Target: GST N-terminal domain-containing protein from a Chloroflexota bacterium, possibly a single domain of it.

Target sequence: MALIMYSIPGCGTCARAKREMIAEEIDFEERNININEQWYQEAIKLAVTVPIFIHEDDRVEIGWRGDSGCLFQ

Starting minibinder sequence: SIILSPEEYKRFFKENEEKFMEKFRKHRSEVTNLVDAYRRGDLKPIILANFLVLAAKEAGLPPIDREQLAELLKKDPHLVQVFMEFLIAFNNQ

Co-folded model of the target and the binder:
Amino acid sequence: MALIMYSIPGCGTCARAKREMIAEEIDFEERNININEQWYQEAIKLAVTVPIFIHEDDRVEIGWRGDSGCLFQ
Amino acid sequence: SIILSPEEYKRFFKENEEKFMEKFRKHRSEVTNLVDAYRRGDLKPIILANFLVLAAKEAGLPPIDREQLAELLKKDPHLVQVFMEFLIAFNNQ
């Protein structure tokens, strides 16, 4: 039961999502796509912006609570 | 994956315009990001190519070769302009 979050350092939307999830005690696994080629390859199959969430039921969510996020670099 | 010429991509997009529009509506934040990057001169062709590939896949259309489309977009600014003018028009609705 792990919420997966693909992220890029320096993306304000990613930072806000992490802060809010931590504050709300939502467990998640962060996948920084800038340091892991496999995670980058997984993420580009899903969207062109971060954050990208994969929920425990495999539902993919792009963005965070209405925020647009950041294009891949 | 299908591999198309620039003229074939324009036709493919036009023939499936409504299916692409449906996906653009579901991904408006990504469209806005693409338009903003294009206006700043920061849009990388591979990013636009990937968005179009994902949109086609979600629409149930034949799979597009991302790398081939990206190379065409790098070589053909007119093709980029065609796609971006459509996204800009969509984004203004």
């Amino acid at each position: 039961m792990a919420l997966i979050m693909y992220s890029i350092p320096g993306c304000g939307t990613c930072a806000r999502a992490k802060r809010e999830m931590i504050a709300e005690e939502i467990d998640f696994e962060e996948r920084n796509i800038n340091i892991n080629e496999q995670w980058y390859q997984e993420a580009i199959k899903l969207a062109v912006t971060v954050p990208i969430f994969i929920h425990e039921d495999d539902r993919v969510e792009i963005g965070w609570r209405g925020d647009s996020g950041c294009l891949f670099q | 994956s299908i591999i198309l010429s620039p003229e074939e991509y324009k036709r493919f997009f036009k023939e499936n315009e409504e299916k692409f529009m449906e996906k653009f509506r579901k991904h408006r934040s990504e469209v806005t990001n693409l338009v903003d990057a294009y206006r700043r001169g920061d849009l990388k062709p591979i990013i636009l190519a990937n968005f179009l590939v994902l949109a086609a896949k979600e629409a149930g259309l034949p799979p597009i070769d991302r790398e081939q489309l990206a190379e065409l977009l790098k070589k053909d600014p007119h093709l980029v302009q065609v796609f971006m003018e459509f996204l800009i028009a969509f984004n203004n609705q």

All structures and outcomes here are computer predictions, and none has been measured.

## Variant 1: Lys44Phe

How does the starting design, the first baseline, respond to Lys44Phe in a binder loop?

Result: It ranks far lower. Lysine lies against target Gln73 and hydrogen-bonds to its backbone, whereas phenylalanine yields no reliable complex. This end of the target chain may prefer a flexible, charged neighbor to a rigid ring.

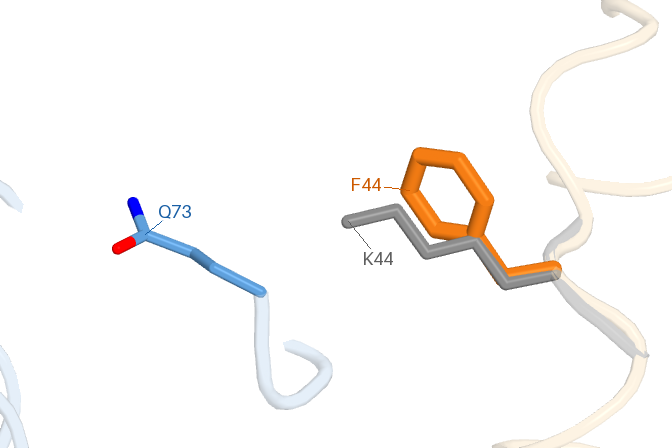
Lys44Phe overlaid on the baseline pose near target Gln73, with the old side chain gray, the new one orange and the target blue. These views use one predicted model apiece and draw its polar contacts as dashes; the discussion ignores those that don't recur across predictions.

## Variant 2: Leu54Glu

What does Leu54Glu do in the binder's third helix?

Result: Computed binding goes down sharply, and the binder's placement becomes uncertain. Leucine rests on target Lys45, Leu46 and Ala47. Despite the nearby lysine, glutamate probably makes a poor substitute for that nonpolar packing.

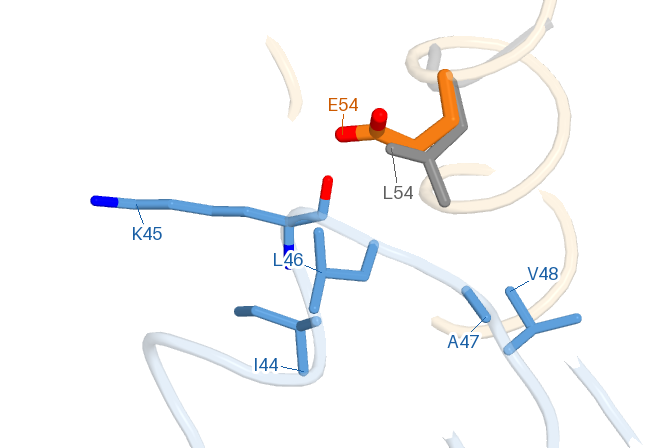
Leu54Glu overlaid on the baseline pose beside target Lys45, Leu46 and Ala47.

## Variant 3: Ile47Phe

How does Ile47Phe, also in the third helix, compare?

Result: It is far inferior by the score. The binder's isoleucine meets target Val48, but no dependable pose emerges with phenylalanine. Both are hydrophobic, so the ring's size or shape is the likely difficulty.

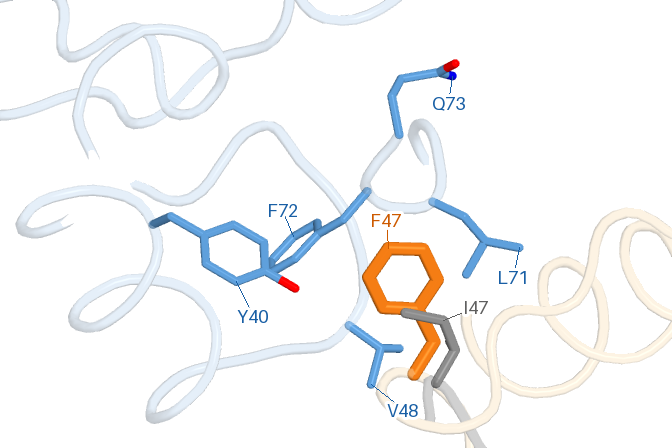
Ile47Phe with target Val48, Leu71, Phe72 and Gln73.

## Variant 4: Leu34Lys

What follows from Leu34Lys in the binder's second helix?

Result: The variant ranks much lower and has no convincing docked position. The change replaces a leucine-to-leucine contact with target Leu71 by a charged group, which plausibly suits that greasy surface badly.

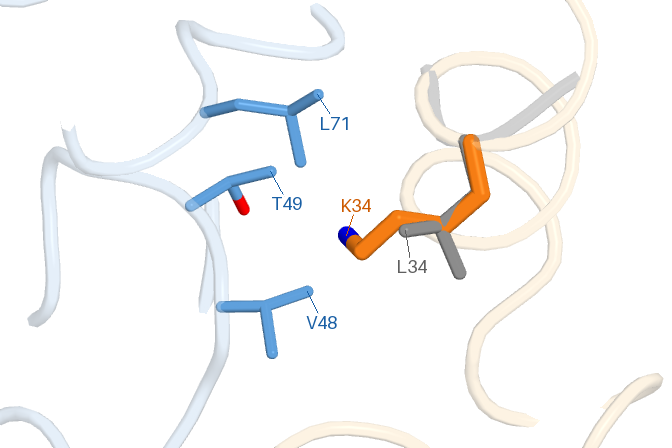
Leu34Lys overlaid on the baseline pose near target Val48, Thr49 and Leu71.

## Variant 5: Lys23Tyr

What is the effect of Lys23Tyr in the binder's first helix?

Result: Computed binding goes up greatly, and this variant becomes the baseline. Neither residue touches the target consistently, so contacts do not explain the gain. An effect on the binder's own fold is one possibility.

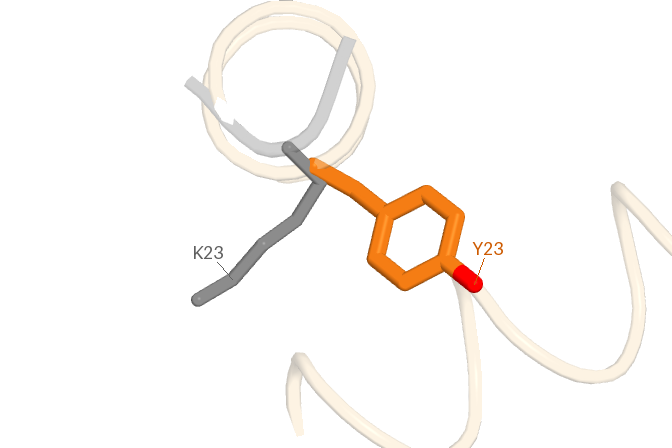
Lys23Tyr, with no target residue near enough to be drawn.

## Variant 6: Asn50Trp

Where does Asn50Trp, in the third helix, place the design?

Result: It ranks lower than the baseline. Asparagine contacts target Ile44 and Val48 and hydrogen-bonds to the Ile44 backbone. Tryptophan keeps the Ile44 packing and reaches target Tyr40, but that apparently fails to repay the loss of the bond and the Val48 contact.

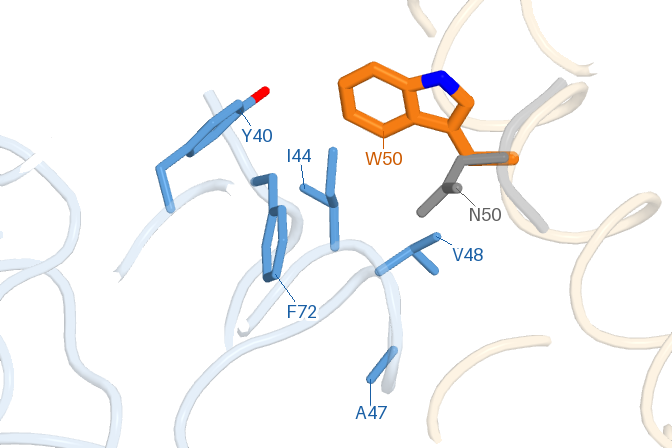
Asn50Trp with target Tyr40, Ile44 and Val48.

## Variant 7: Phe51Ala

How does the neighboring change, Phe51Ala, fare?

Result: Computed binding goes down. The ring covers target Val48, which alanine only grazes. Binder Asn50 gains a hydrogen bond to the backbone of target Ala47, yet the lost hydrophobic cover seems to matter more.

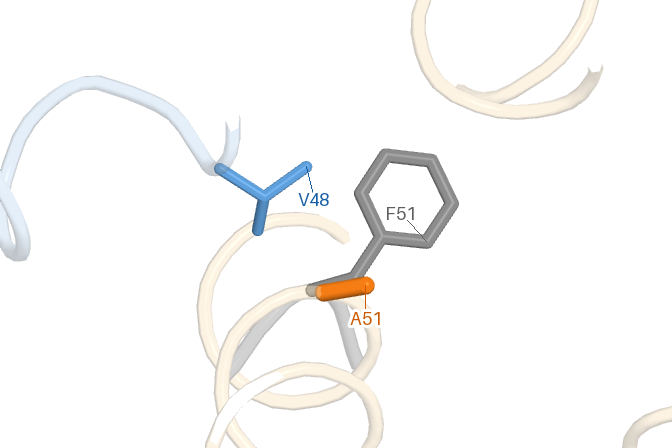
Phe51Ala beside target Val48.

## Variant 8: Leu54Val

What happens with Leu54Val?

Result: By the score it is far inferior, with no trustworthy pose. Leucine in this baseline touches target Lys45 and Ala47. Valine is also nonpolar, but shorter and less suited to a helix. Taken with the glutamate result, this suggests that leucine's shape matters along with its hydrophobicity.

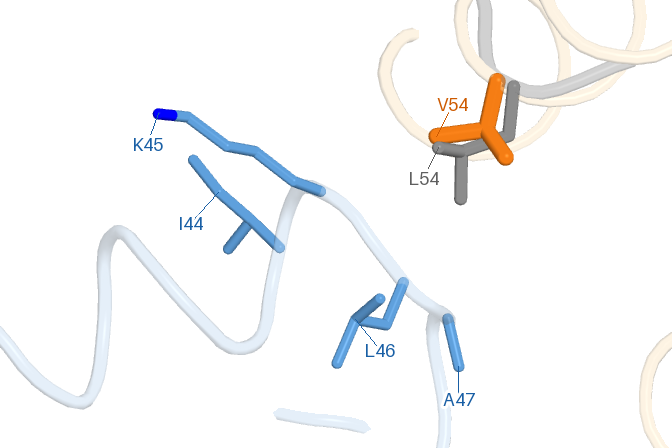
Leu54Val overlaid on the baseline pose beside target Lys45, Leu46 and Ala47.

## Variant 9: Asn50Arg

How does Asn50Arg compare with the baseline?

Result: It ranks higher and is carried forward. Arginine keeps asparagine's interactions with target Ile44 and Val48, adds hydrogen bonds to the backbones of target Ala47 and Phe72, and lies against Phe72. Its length and several donor groups probably let it bridge backbone carbonyls as tryptophan cannot. Elsewhere, binder Asn33 gains packing and a hydrogen bond with target Ser68, and binder Ile46 meets target Gln73.

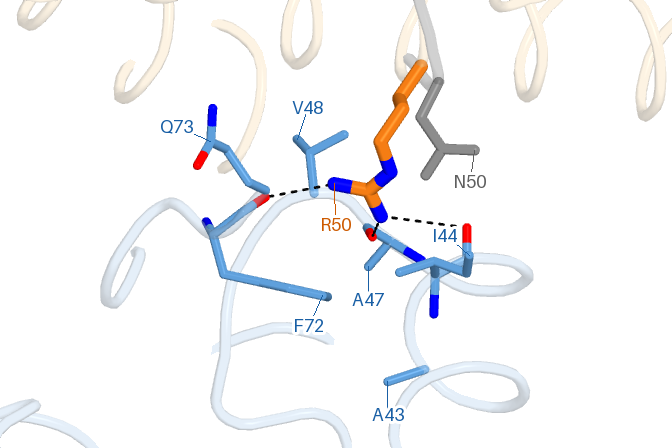
Asn50Arg with target Ile44, Ala47, Val48 and Phe72.

## Variant 10: Lys44Phe

What does Lys44Phe do in the baseline carrying Tyr23 and Arg50?

Result: Computed binding goes down steeply, again without a reliable complex. Here the binder's lysine touches target Gln73 without the earlier hydrogen bond, so losing that bond is unlikely to be the whole explanation. Charge or flexibility may count for more.

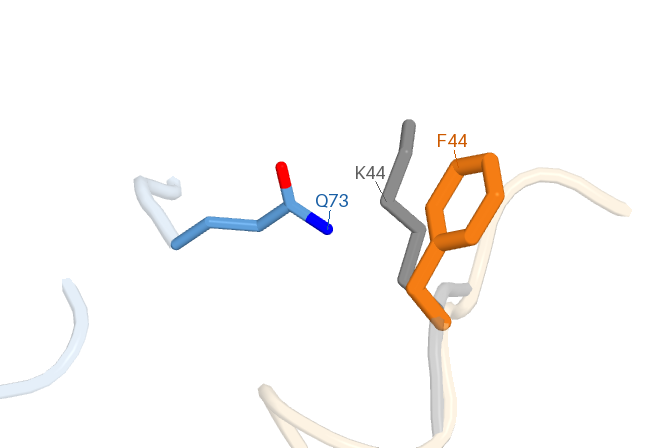
Lys44Phe overlaid on the baseline pose near target Gln73.

## Variant 11: Glu30Arg

How does Glu30Arg, a charge reversal in the second helix, rank?

Result: Far lower, and the docking is left unresolved. Glutamate sits against target Ala47, Val48, Thr49 and Ile62 and hydrogen-bonds to the Val48 backbone. A carboxylate can accept a bond from a backbone NH, a role the larger, donor-rich arginine is unlikely to fill.

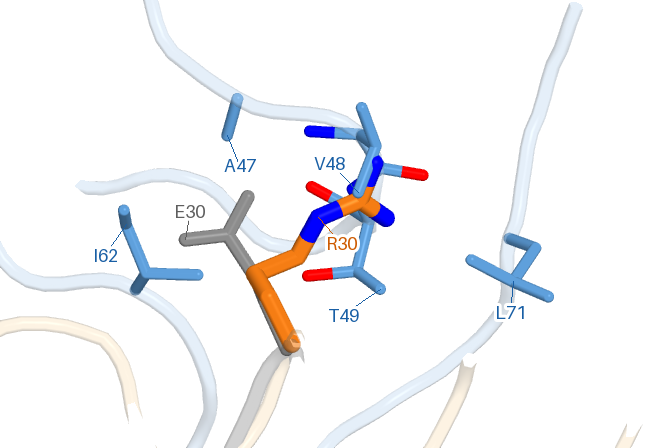
Glu30Arg overlaid on the baseline pose among target Ala47, Val48, Thr49 and Ile62.

## Variant 12: Leu34Ala

What comes of Leu34Ala?

Result: The variant is much inferior by the score and has no well-defined pose. Alanine is probably too short to take over leucine's contact with target Leu71. Together with the lysine result, this points to a need for nonpolar bulk.

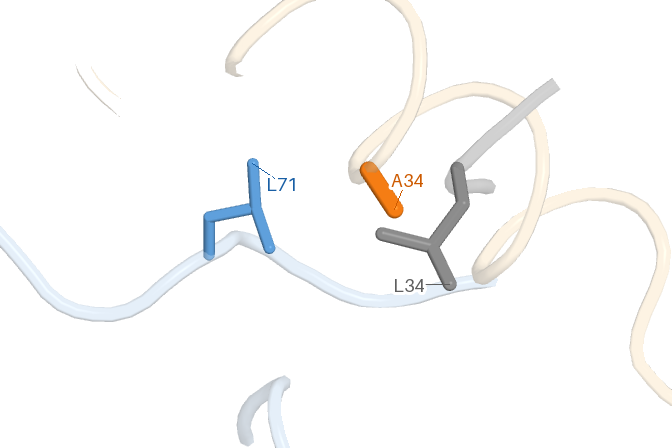
Leu34Ala near target Leu71.

## Variant 13: Asn33Tyr

What does Asn33Tyr do in the second helix?

Result: It ranks far lower, with no credible binding position. Asparagine nestles against target Thr49, Ser68 and Leu71, hydrogen-bonding to the Ser68 side chain and the backbones of Ser68 and Gly69. So close to the target's loop, there may be no room for a ring.

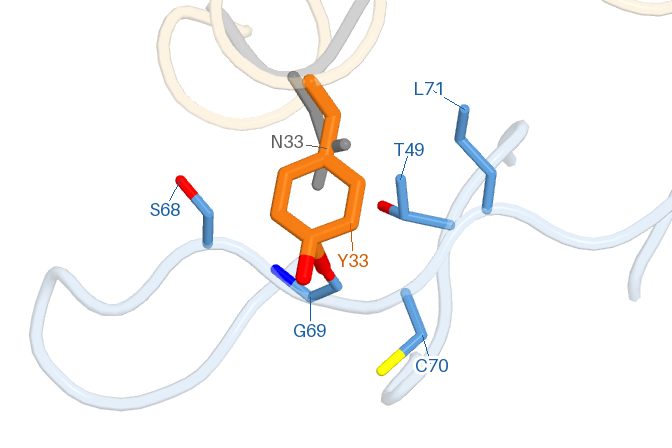
Asn33Tyr with target Thr49, Ser68, Gly69 and Leu71.

## Variant 14: Ile47Ala

How does the design respond to Ile47Ala?

Result: Computed binding goes down by a wide margin, and no firm pose remains. The binder's isoleucine now contacts target Val48, Leu71, Phe72 and Gln73, a mostly hydrophobic patch that alanine presumably underfills. Since phenylalanine also ranks far lower, a medium-sized side chain seems to fit best.

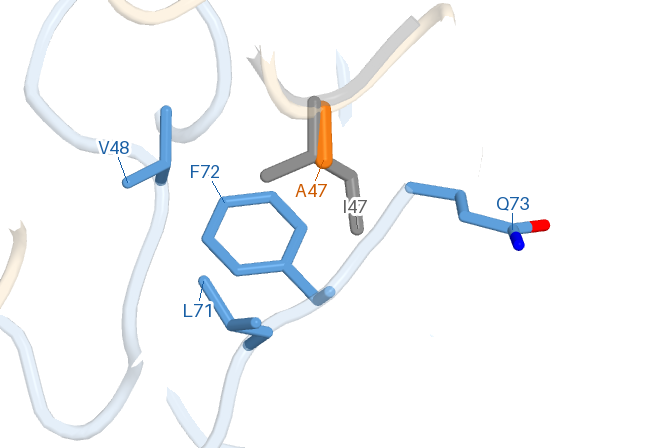
Ile47Ala with target Val48, Leu71, Phe72 and Gln73.

## Variant 15: Glu30Ile

What is the outcome of Glu30Ile?

Result: The design ranks much lower. Of glutamate's contacts, isoleucine keeps only target Ile62, and the bond to the Val48 backbone disappears. Binder Asn33 also loses its packing on target Thr49 and Ser68 and its bond to the Ser68 backbone. New contacts from binder Ser29, Arg50 and Leu54 do not make up the difference. As with arginine, the missing hydrogen-bond acceptor is a likely cause.

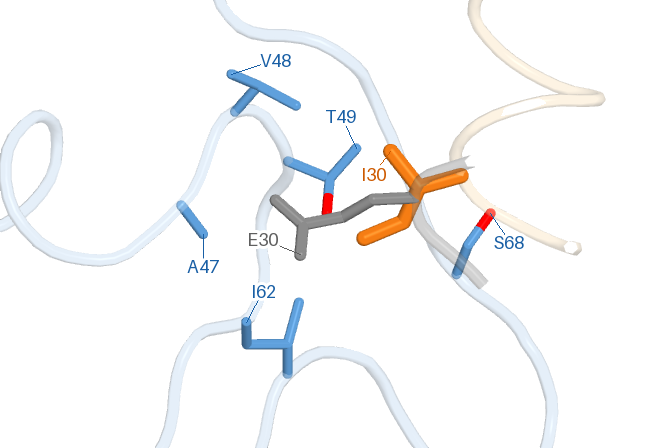
Glu30Ile with target Ala47, Val48, Thr49, Ile62 and Ser68.

## Variant 16: Asn33Ile

How does Asn33Ile fare?

Result: It is inferior by the score. Isoleucine touches target Thr49, Ser68, Gly69 and Leu71 but forms none of asparagine's hydrogen bonds. Binder Glu30 gains a bond to the target Thr49 backbone, and binder Leu54 reaches target Leu46. However, binder Glu30, Leu34 and Ile47 lose contact with target Ala47, Leu71 and Phe72, respectively, suggesting that the branched side chain displaces its neighbors.

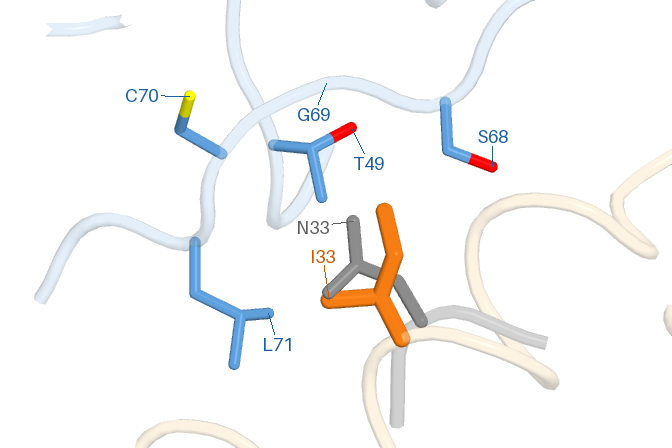
Asn33Ile with target Thr49, Ser68, Gly69 and Leu71.

## Variant 17: Asn33Ala

What happens with Asn33Ala?

Result: Computed binding goes up, making this the baseline. Alanine gives up asparagine's hydrogen bonds and touches only target Leu71, while binder Ser29 gains a bond to the target Ile62 backbone. Those lost bonds thus appear dispensable. A small, helix-friendly residue may let the helix settle against the target, where isoleucine and tyrosine would crowd it.

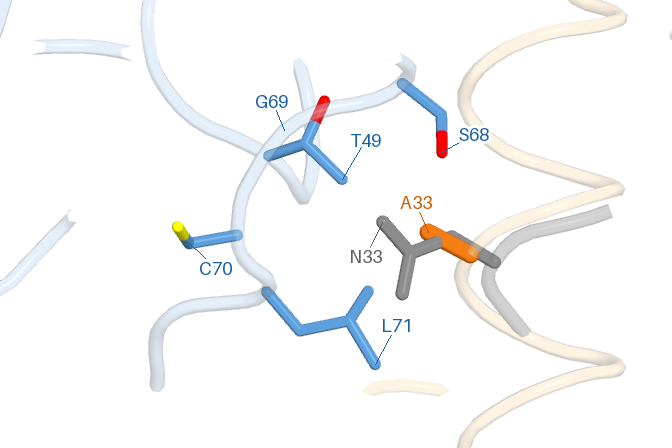
Asn33Ala with target Thr49, Ser68, Gly69 and Leu71.

## What the predictions favor

The best design combines Lys23Tyr, Asn50Arg and Asn33Ala. It ranks far higher than the start, and its interface is predicted with confidence.

Final sequence: SIILSPEEYKRFFKENEEKFMEYFRKHRSEVTALVDAYRRGDLKPIILARFLVLAAKEAGLPPIDREQLAELLKKDPHLVQVFMEFLIAFNNQ

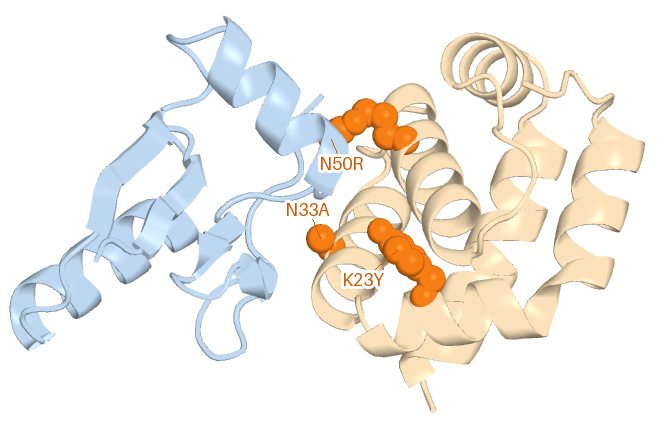
The final complex, with the target pale blue, the binder pale orange and the changed side chains as orange spheres.

The binder's second and third helices carry the modelled interface, mainly against two stretches of the target, Ile44 to Thr49 and Ser68 to Gln73. The predictions favor well-fitted hydrophobic residues there: binder Leu34 on target Leu71, binder Ile47 among target Val48, Leu71 and Phe72, binder Phe51 over target Val48, and binder Leu54 beside target Lys45 and Ala47.

The favored polar side chains bond to the target's backbone, with binder Glu30 reaching Val48 and binder Arg50 linking Ile44, Ala47 and Phe72. Binder position 33 does best with a small residue, and position 44 prefers lysine to phenylalanine. Tyrosine is favored at binder position 23, though it has no lasting target contact.

The predictions argue against shrinking the binder's hydrophobic anchors, placing charges at 34 or 54, replacing Glu30 with arginine or isoleucine, and adding branched bulk at 33 or aromatic rings at 33, 44, 47 or 50.